Edits to a helical minibinder against an ASCH domain protein

The surface the binder covers combines loops and strands near the target's N-terminus with two helical stretches, presenting exposed backbone, nonpolar side chains and scattered charges. The target is an ASCH domain-containing protein from Verrucomicrobia bacterium SCN 57-15, and the binder has 63 residues and two helices. All structures and binding effects described here come from computation, not experiment.

Target sequence: MILSFGLAKAPALAKTKTVTRRDWSDKYASQFRPGTIHSAWTAAPYARGKFIGKIEIISIQREALVNLSKSREYAREELRKEGGLWTLPEFLKLFEELRFGHPFRVEFKWL

Starting binder sequence: MSFEEKQRIFFRVFRELTRRFVRRLRKAGGRDREEVVRRFLAQMEALADWWEDAVSQHLEELR

Folding the sequences together gives this model.
Amino acid sequence: MILSFGLAKAPALAKTKTVTRRDWSDKYASQFRPGTIHSAWTAAPYARGKFIGKIEIISIQREALVNLSKSREYAREELRKEGGLWTLPEFLKLFEELRFGHPFRVEFKWL
Amino acid sequence: MSFEEKQRIFFRVFRELTRRFVRRLRKAGGRDREEVVRRFLAQMEALADWWEDAVSQHLEELR
């Protein structure tokens, strides 16, 4: 499958981003089982995106966004894995505006 | 959530962010204008990624 990293383009290009949170259905998420390999792009090809690299899924599960507010240490580490571009309030604000209640937390490694 | 619901959310958020951007830009000056633009562009990139995921999910449902 293709995953686009427009918002977190720089840490995706640097391959330092290892977690992404996605508003997916259970059916769509089922294609991202641990060990499956997918393509990371700066945007979709039809939007003139560029290929970044291949990723392998490490884990995928739903996680309520409120969990980031329960531990400063967890939030700090998660924001680093998300690419380190945002403070916790900024990050939560973006998801709130898009109505992400229970996104899938997708952890991956670069190949 | 259905694709039709995601379309409604996309356009509502797009309009809200754009109206907020124009309002804030009119009030901003100097260095504040650059920050207002930077934040708006980040919001648009997040919306675009979200929309591309919505399209990908819809296409998978049609298979």

Edits always refer to the binder. Each variant is built on the running best, initially the starting design, and is compared with it.

Introducing R20N/A42S/A46L gives a predicted decline in binding. In the starting design, R20 on helix 1 forms a salt bridge with target E97. On helix 2, A42 rests against target W86, and A46 grazes target L7, L94 and L98. Losing the charge or crowding a close fit could each hurt, but the variant cannot be placed reliably enough to tell.

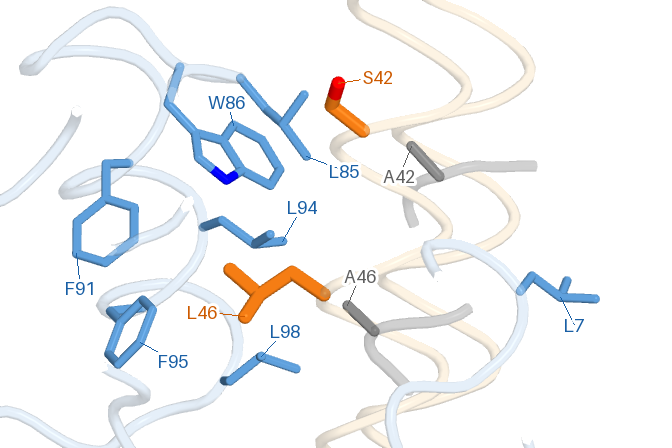
A46L and A42S near target L7, W86 and L94, with old side chains gray, new ones orange and target residues blue. In every panel, a dashed line is a polar contact in that particular model; some don't hold up in repeat predictions, and the text doesn't count them.

With D49Y/D53A, predicted binding worsens greatly. Both aspartates are on helix 2: D49 hydrogen-bonds to the backbone of target G6 and L7, while D53 pairs with target R22 and hydrogen-bonds to target W24. No dependable pose emerges, but neither replacement carries a carboxylate, which suggests that this polar patch needs at least one of the acids.

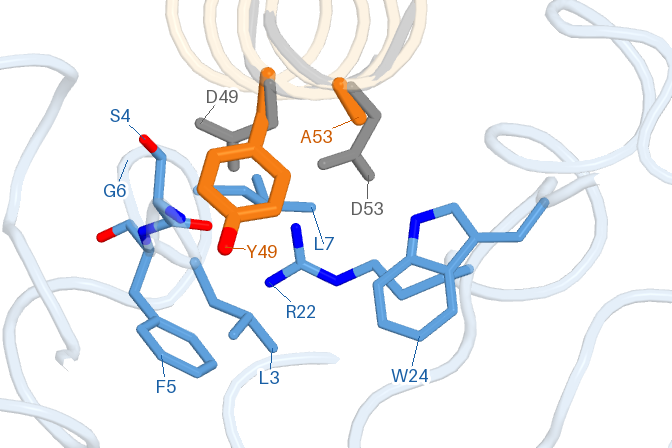
D49Y/D53A laid onto the earlier design's pose, near target G6, L7, R22 and W24.

The R39H variant is predicted to bind more tightly than the running best and takes its place. R39, on helix 2, only brushes target E90 and K93, and histidine makes no persistent contact here. Binder E60 also leaves target M1. The contacts do not explain the gain.

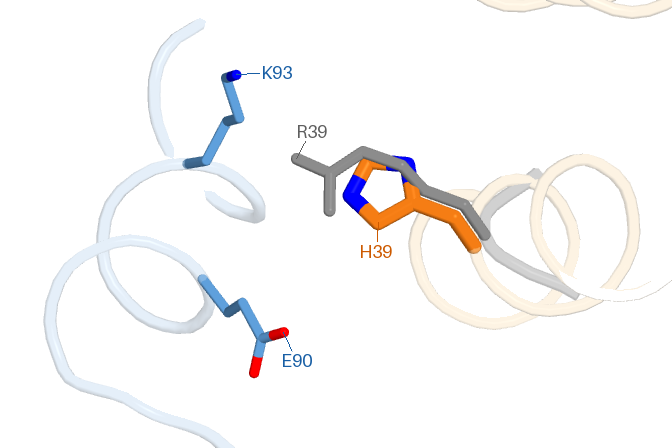
R39H beside target E90 and K93.

The E45D/A48G/W50F variant, edited wholly in helix 2, is likely to bind far less avidly than the running best. The shorter D45 keeps contact with target L7 but loses target G6. F50 still lies against target L98 and F100 but lacks the indole NH that bonded to target D23. Position 48 has no lasting contact either way, although glycine can destabilize a helix.

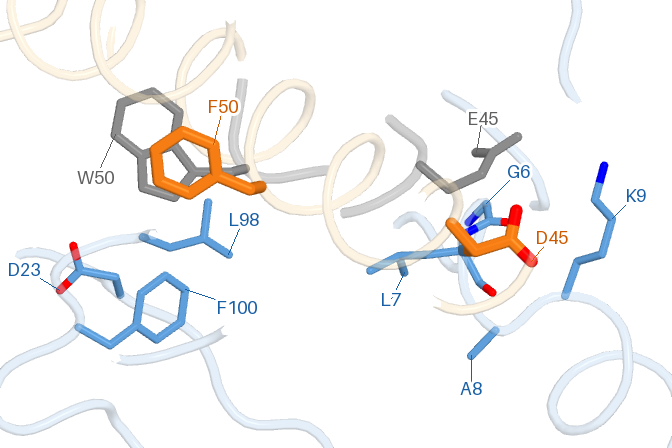
E45D and W50F with target G6, L7, D23, L98 and F100.

Against the target, H39R/A48G/W50F is predicted to perform worse than the running best. The restored R39 forms a salt bridge with target E90, while F50 again gives up the bond to target D23 and binder S56 loses contact with target Y28. G48 stays clear of the target. This variant shares A48G/W50F with the previous one, leaving either edit under suspicion.

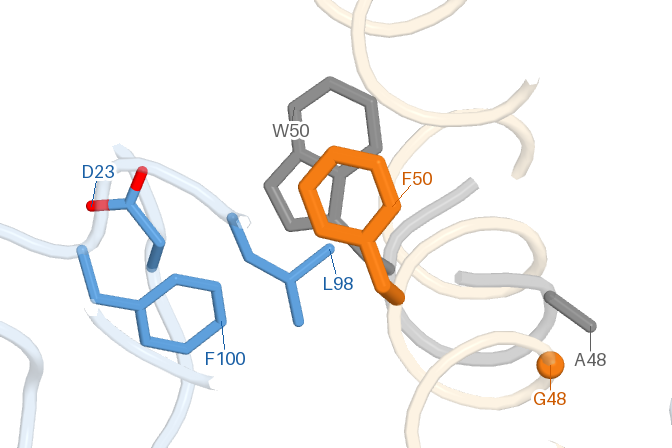
W50F and A48G with target D23, L98 and F100.

Introducing E45D/W50F alone brings a predicted improvement in binding, and both edits join R39H in the running best. The binder settles differently: D45 meets target A8 instead of G6 and L7, F50 stays on target L98 and F100, and binder L17 reaches target L94. The hydrogen bond to target D23 thus appears dispensable. Only A48G separates this design from E45D/A48G/W50F, which points to glycine as the liability in that background.

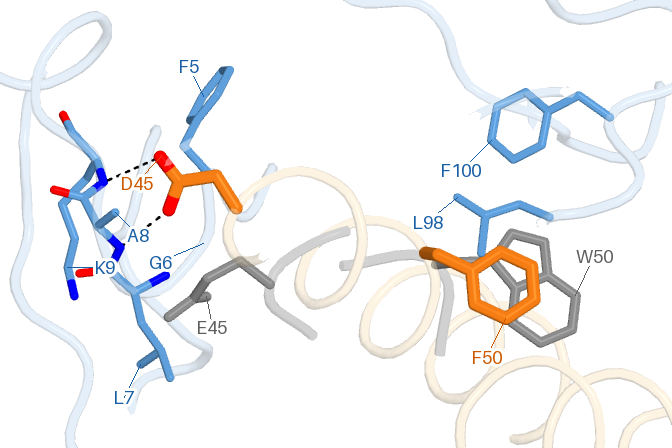
E45D and W50F with target A8, L98 and F100.

With T18L/A48G, predicted binding worsens sharply. Position 18, on helix 1, makes no sustained target contact as either residue. In the current pose A48 touches target G6, a contact that disappears with its methyl group, and binder D45 moves from target A8 to L7. A less secure helix 2 is a possible cause, though T18L may contribute.

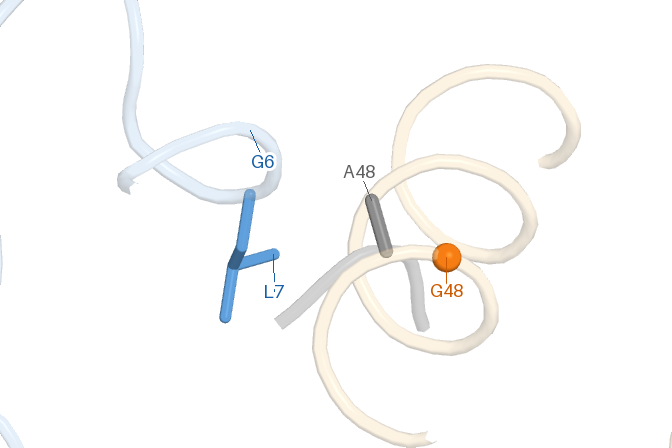
A48G beside target G6 and L7.

The F10Y/A48G variant is predicted to bind much less tightly than the running best. Position 10, on helix 1, stays off the target with or without the hydroxyl. G48 again loses target G6, and binder D49 loses its salt bridge with target R22. Glycine may unsettle the neighboring acid in this background, but the two edits are not separated.

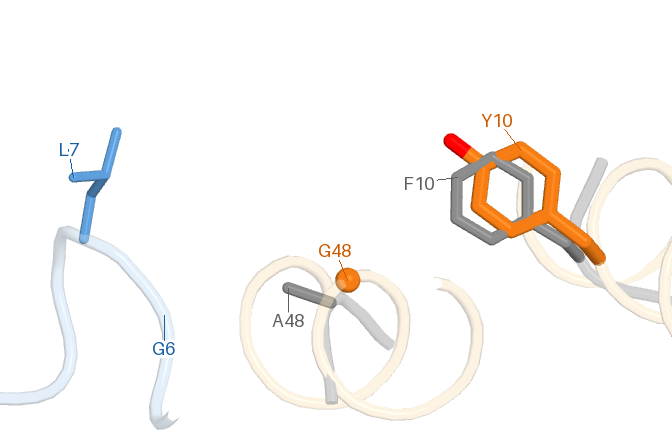
A48G and F10Y, with target G6 and L7.

The E52A variant is likely to bind far less avidly than the running best. E52, on helix 2, lies against target S4, which alanine scarcely reaches. Binder D49 gains a hydrogen bond to the backbone of target F5, apparently without compensating. This single edit shows that the predictions depend on E52, probably for its reach and polarity beside the target strand.

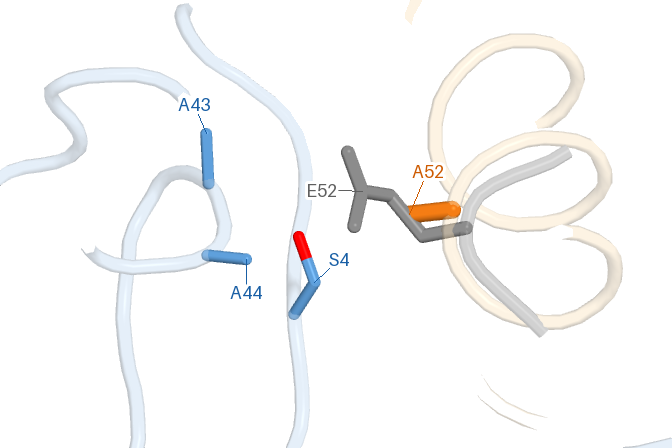
E52A with target S4, A43 and A44.

Against the target, V13I/A42L/D45E is predicted to perform far worse than the running best. The pose changes, and on helix 1, I13 retains target L98 but loses target E97. L42 contacts target L7 in place of W86, and E45 trades target A8 for G6. Every edit enlarges a contacting side chain, so the added bulk may displace the binder.

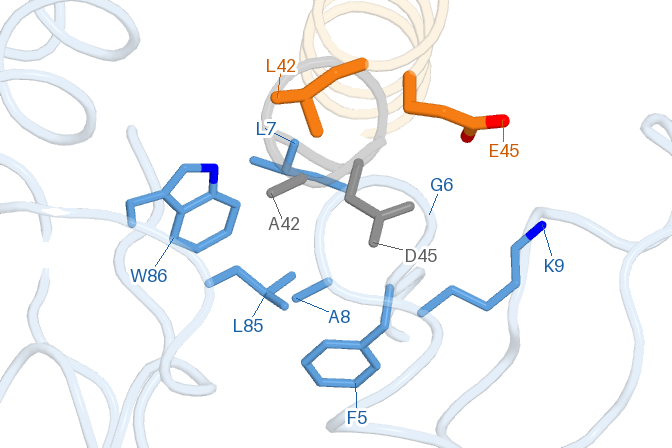
D45E and A42L with target G6, L7, A8 and W86.

Introducing I9R leads to a predicted decline in binding. I9, on helix 1, packs against target L98 and R99. Arginine instead forms a salt bridge with target D23 and hydrogen-bonds to the backbone of target L98 and R99. The binder shifts, and its R12 and V13 lose contacts with target E97. The new polar bonds seem not to repay the lost nonpolar fit.

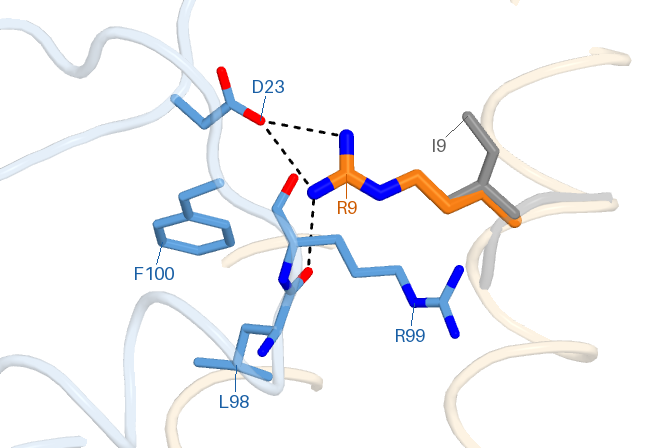
I9R with target D23, L98 and R99, the old binder laid onto the new pose.

With F10Y/H39R/S56A, predicted binding improves, and all three edits enter the running best. H39, which by now hydrogen-bonds to target E90, gives way to an arginine that forms a salt bridge there. A56, on helix 2, keeps the contact with target Y28 and suits a helix better than serine. Y10 remains off the target, and binder F50 loses target F100. No one edit can be credited, particularly as histidine was favored at 39 earlier.

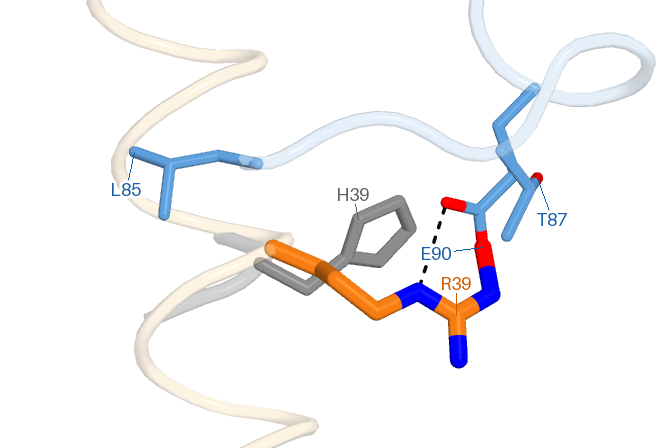
H39R with target L85, T87 and E90.

The R12A/V13I/R20Q variant is predicted to bind far less tightly than the running best. These helix 1 edits remove the hydrogen bond from R12 to the backbone of target E97, the packing of V13 against that glutamate, and its salt bridge with R20. I13 lies on target L98 and R99 in an altered pose. The arginines sat near like charges, target R99 and K93, but any relief from repulsion appears outweighed.

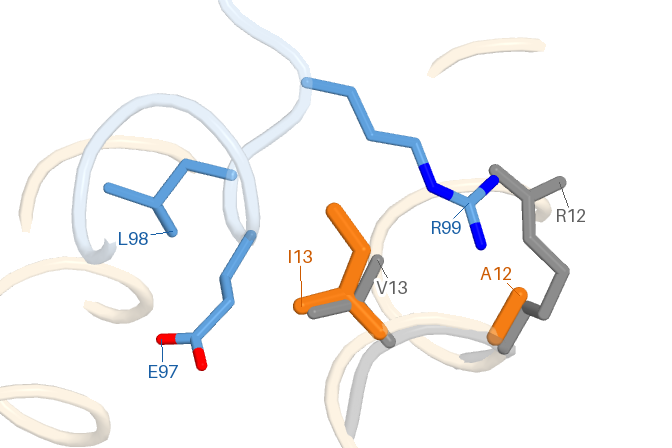
V13I and R12A with target E97, L98 and R99, the old binder laid onto the new pose.

The V13L/D45H/Q57Y variant is likely to bind much less avidly than the running best. Before editing, V13 touches target E97 and L98, and D45 hydrogen-bonds to the backbone of target L7 and A8. Q57, late in helix 2, lies on target W24 and Y28 and bonds to the backbone of target S25. The larger replacements may disrupt these fits, but their placement is too uncertain to say.

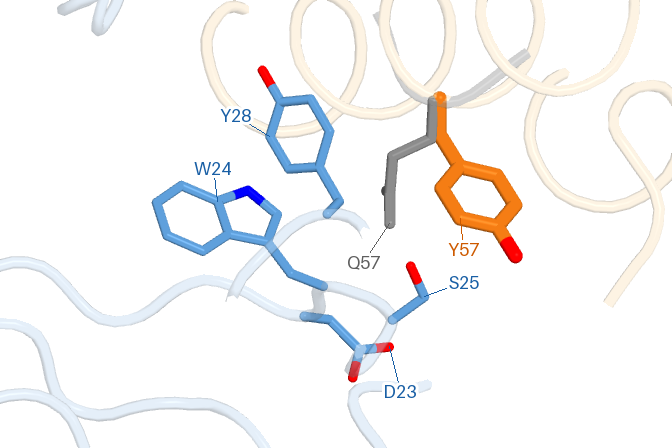
Q57Y laid onto the earlier design's pose, near target W24, S25 and Y28.

Against the target, L17F/L41F/A42V is predicted to perform far worse than the running best. On helix 1, F17 only skims target L94, where leucine sat firmly. On helix 2, F41 loses target A8. V42 keeps target L85 and W86, but its binder neighbor Q43 loses target W86 and L94. Bulkier nonpolar side chains seem to fit this surface less well.

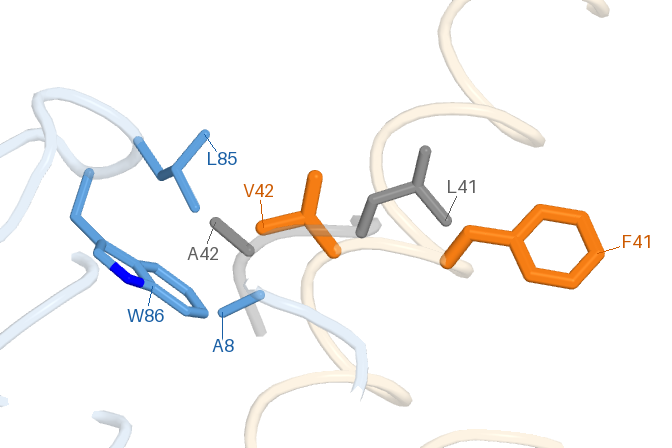
A42V and L41F with target A8, L85 and W86.

Introducing F14L/A48G/R63Q yields a predicted improvement in binding, and the edits are kept. Neither position 14 on helix 1 nor the terminal position 63 holds a target contact, and position 48 now only grazes target G6 as either residue. Binder E35 and R39 gain target L85, while A42 moves from target L85 to G84. These changes do not clearly explain the gain, but A48G is evidently tolerated in this background.

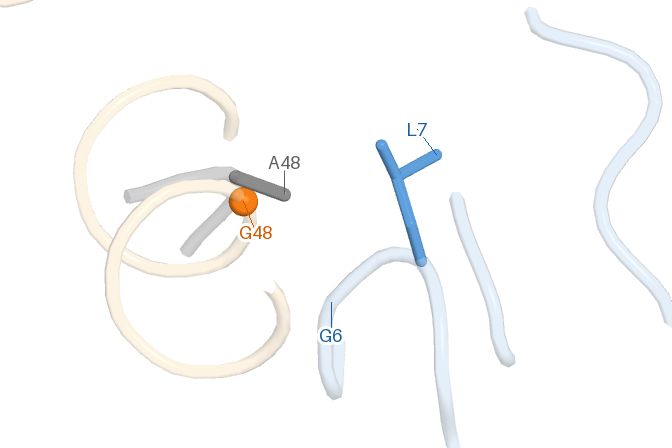
A48G beside target G6 and L7.

This variant is the best overall. It carries F10Y/F14L/E45D/A48G/W50F/S56A/R63Q, with position 39 back at arginine. It is predicted to bind far better than the starting design, and its interface is modelled with confidence.

Final binder sequence: MSFEEKQRIYFRVLRELTRRFVRRLRKAGGRDREEVVRRFLAQMDALGDFWEDAVAQHLEELQ

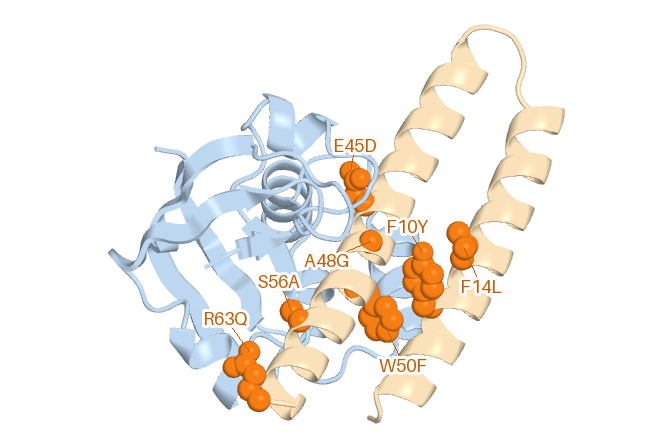
The final complex, with the target pale blue, the binder pale orange and side chains that differ from the start as orange spheres.

The predictions favor an acidic face on helix 2: D45 and D49 at the backbone of target A8 and G6, D49 and D53 at target R22, and E52 at target S4, with Q57 beside them on target W24 and Y28. They also favor moderately sized nonpolar residues, I9, V13, L17 and F50, over target L94 and L98, and alanines at 42 and 46 against target W86. R20 and R39 pair with target E97 and E90, although histidine can serve at 39.

The predictions disfavor shortening E52 to alanine, placing arginine at 9, and removing D49 and D53 together. Variants that enlarge positions 13 or 42 or neutralize R20 also fare poorly, though always alongside other edits. Glycine at 48 is usually unfavorable and is supported only in the final combination.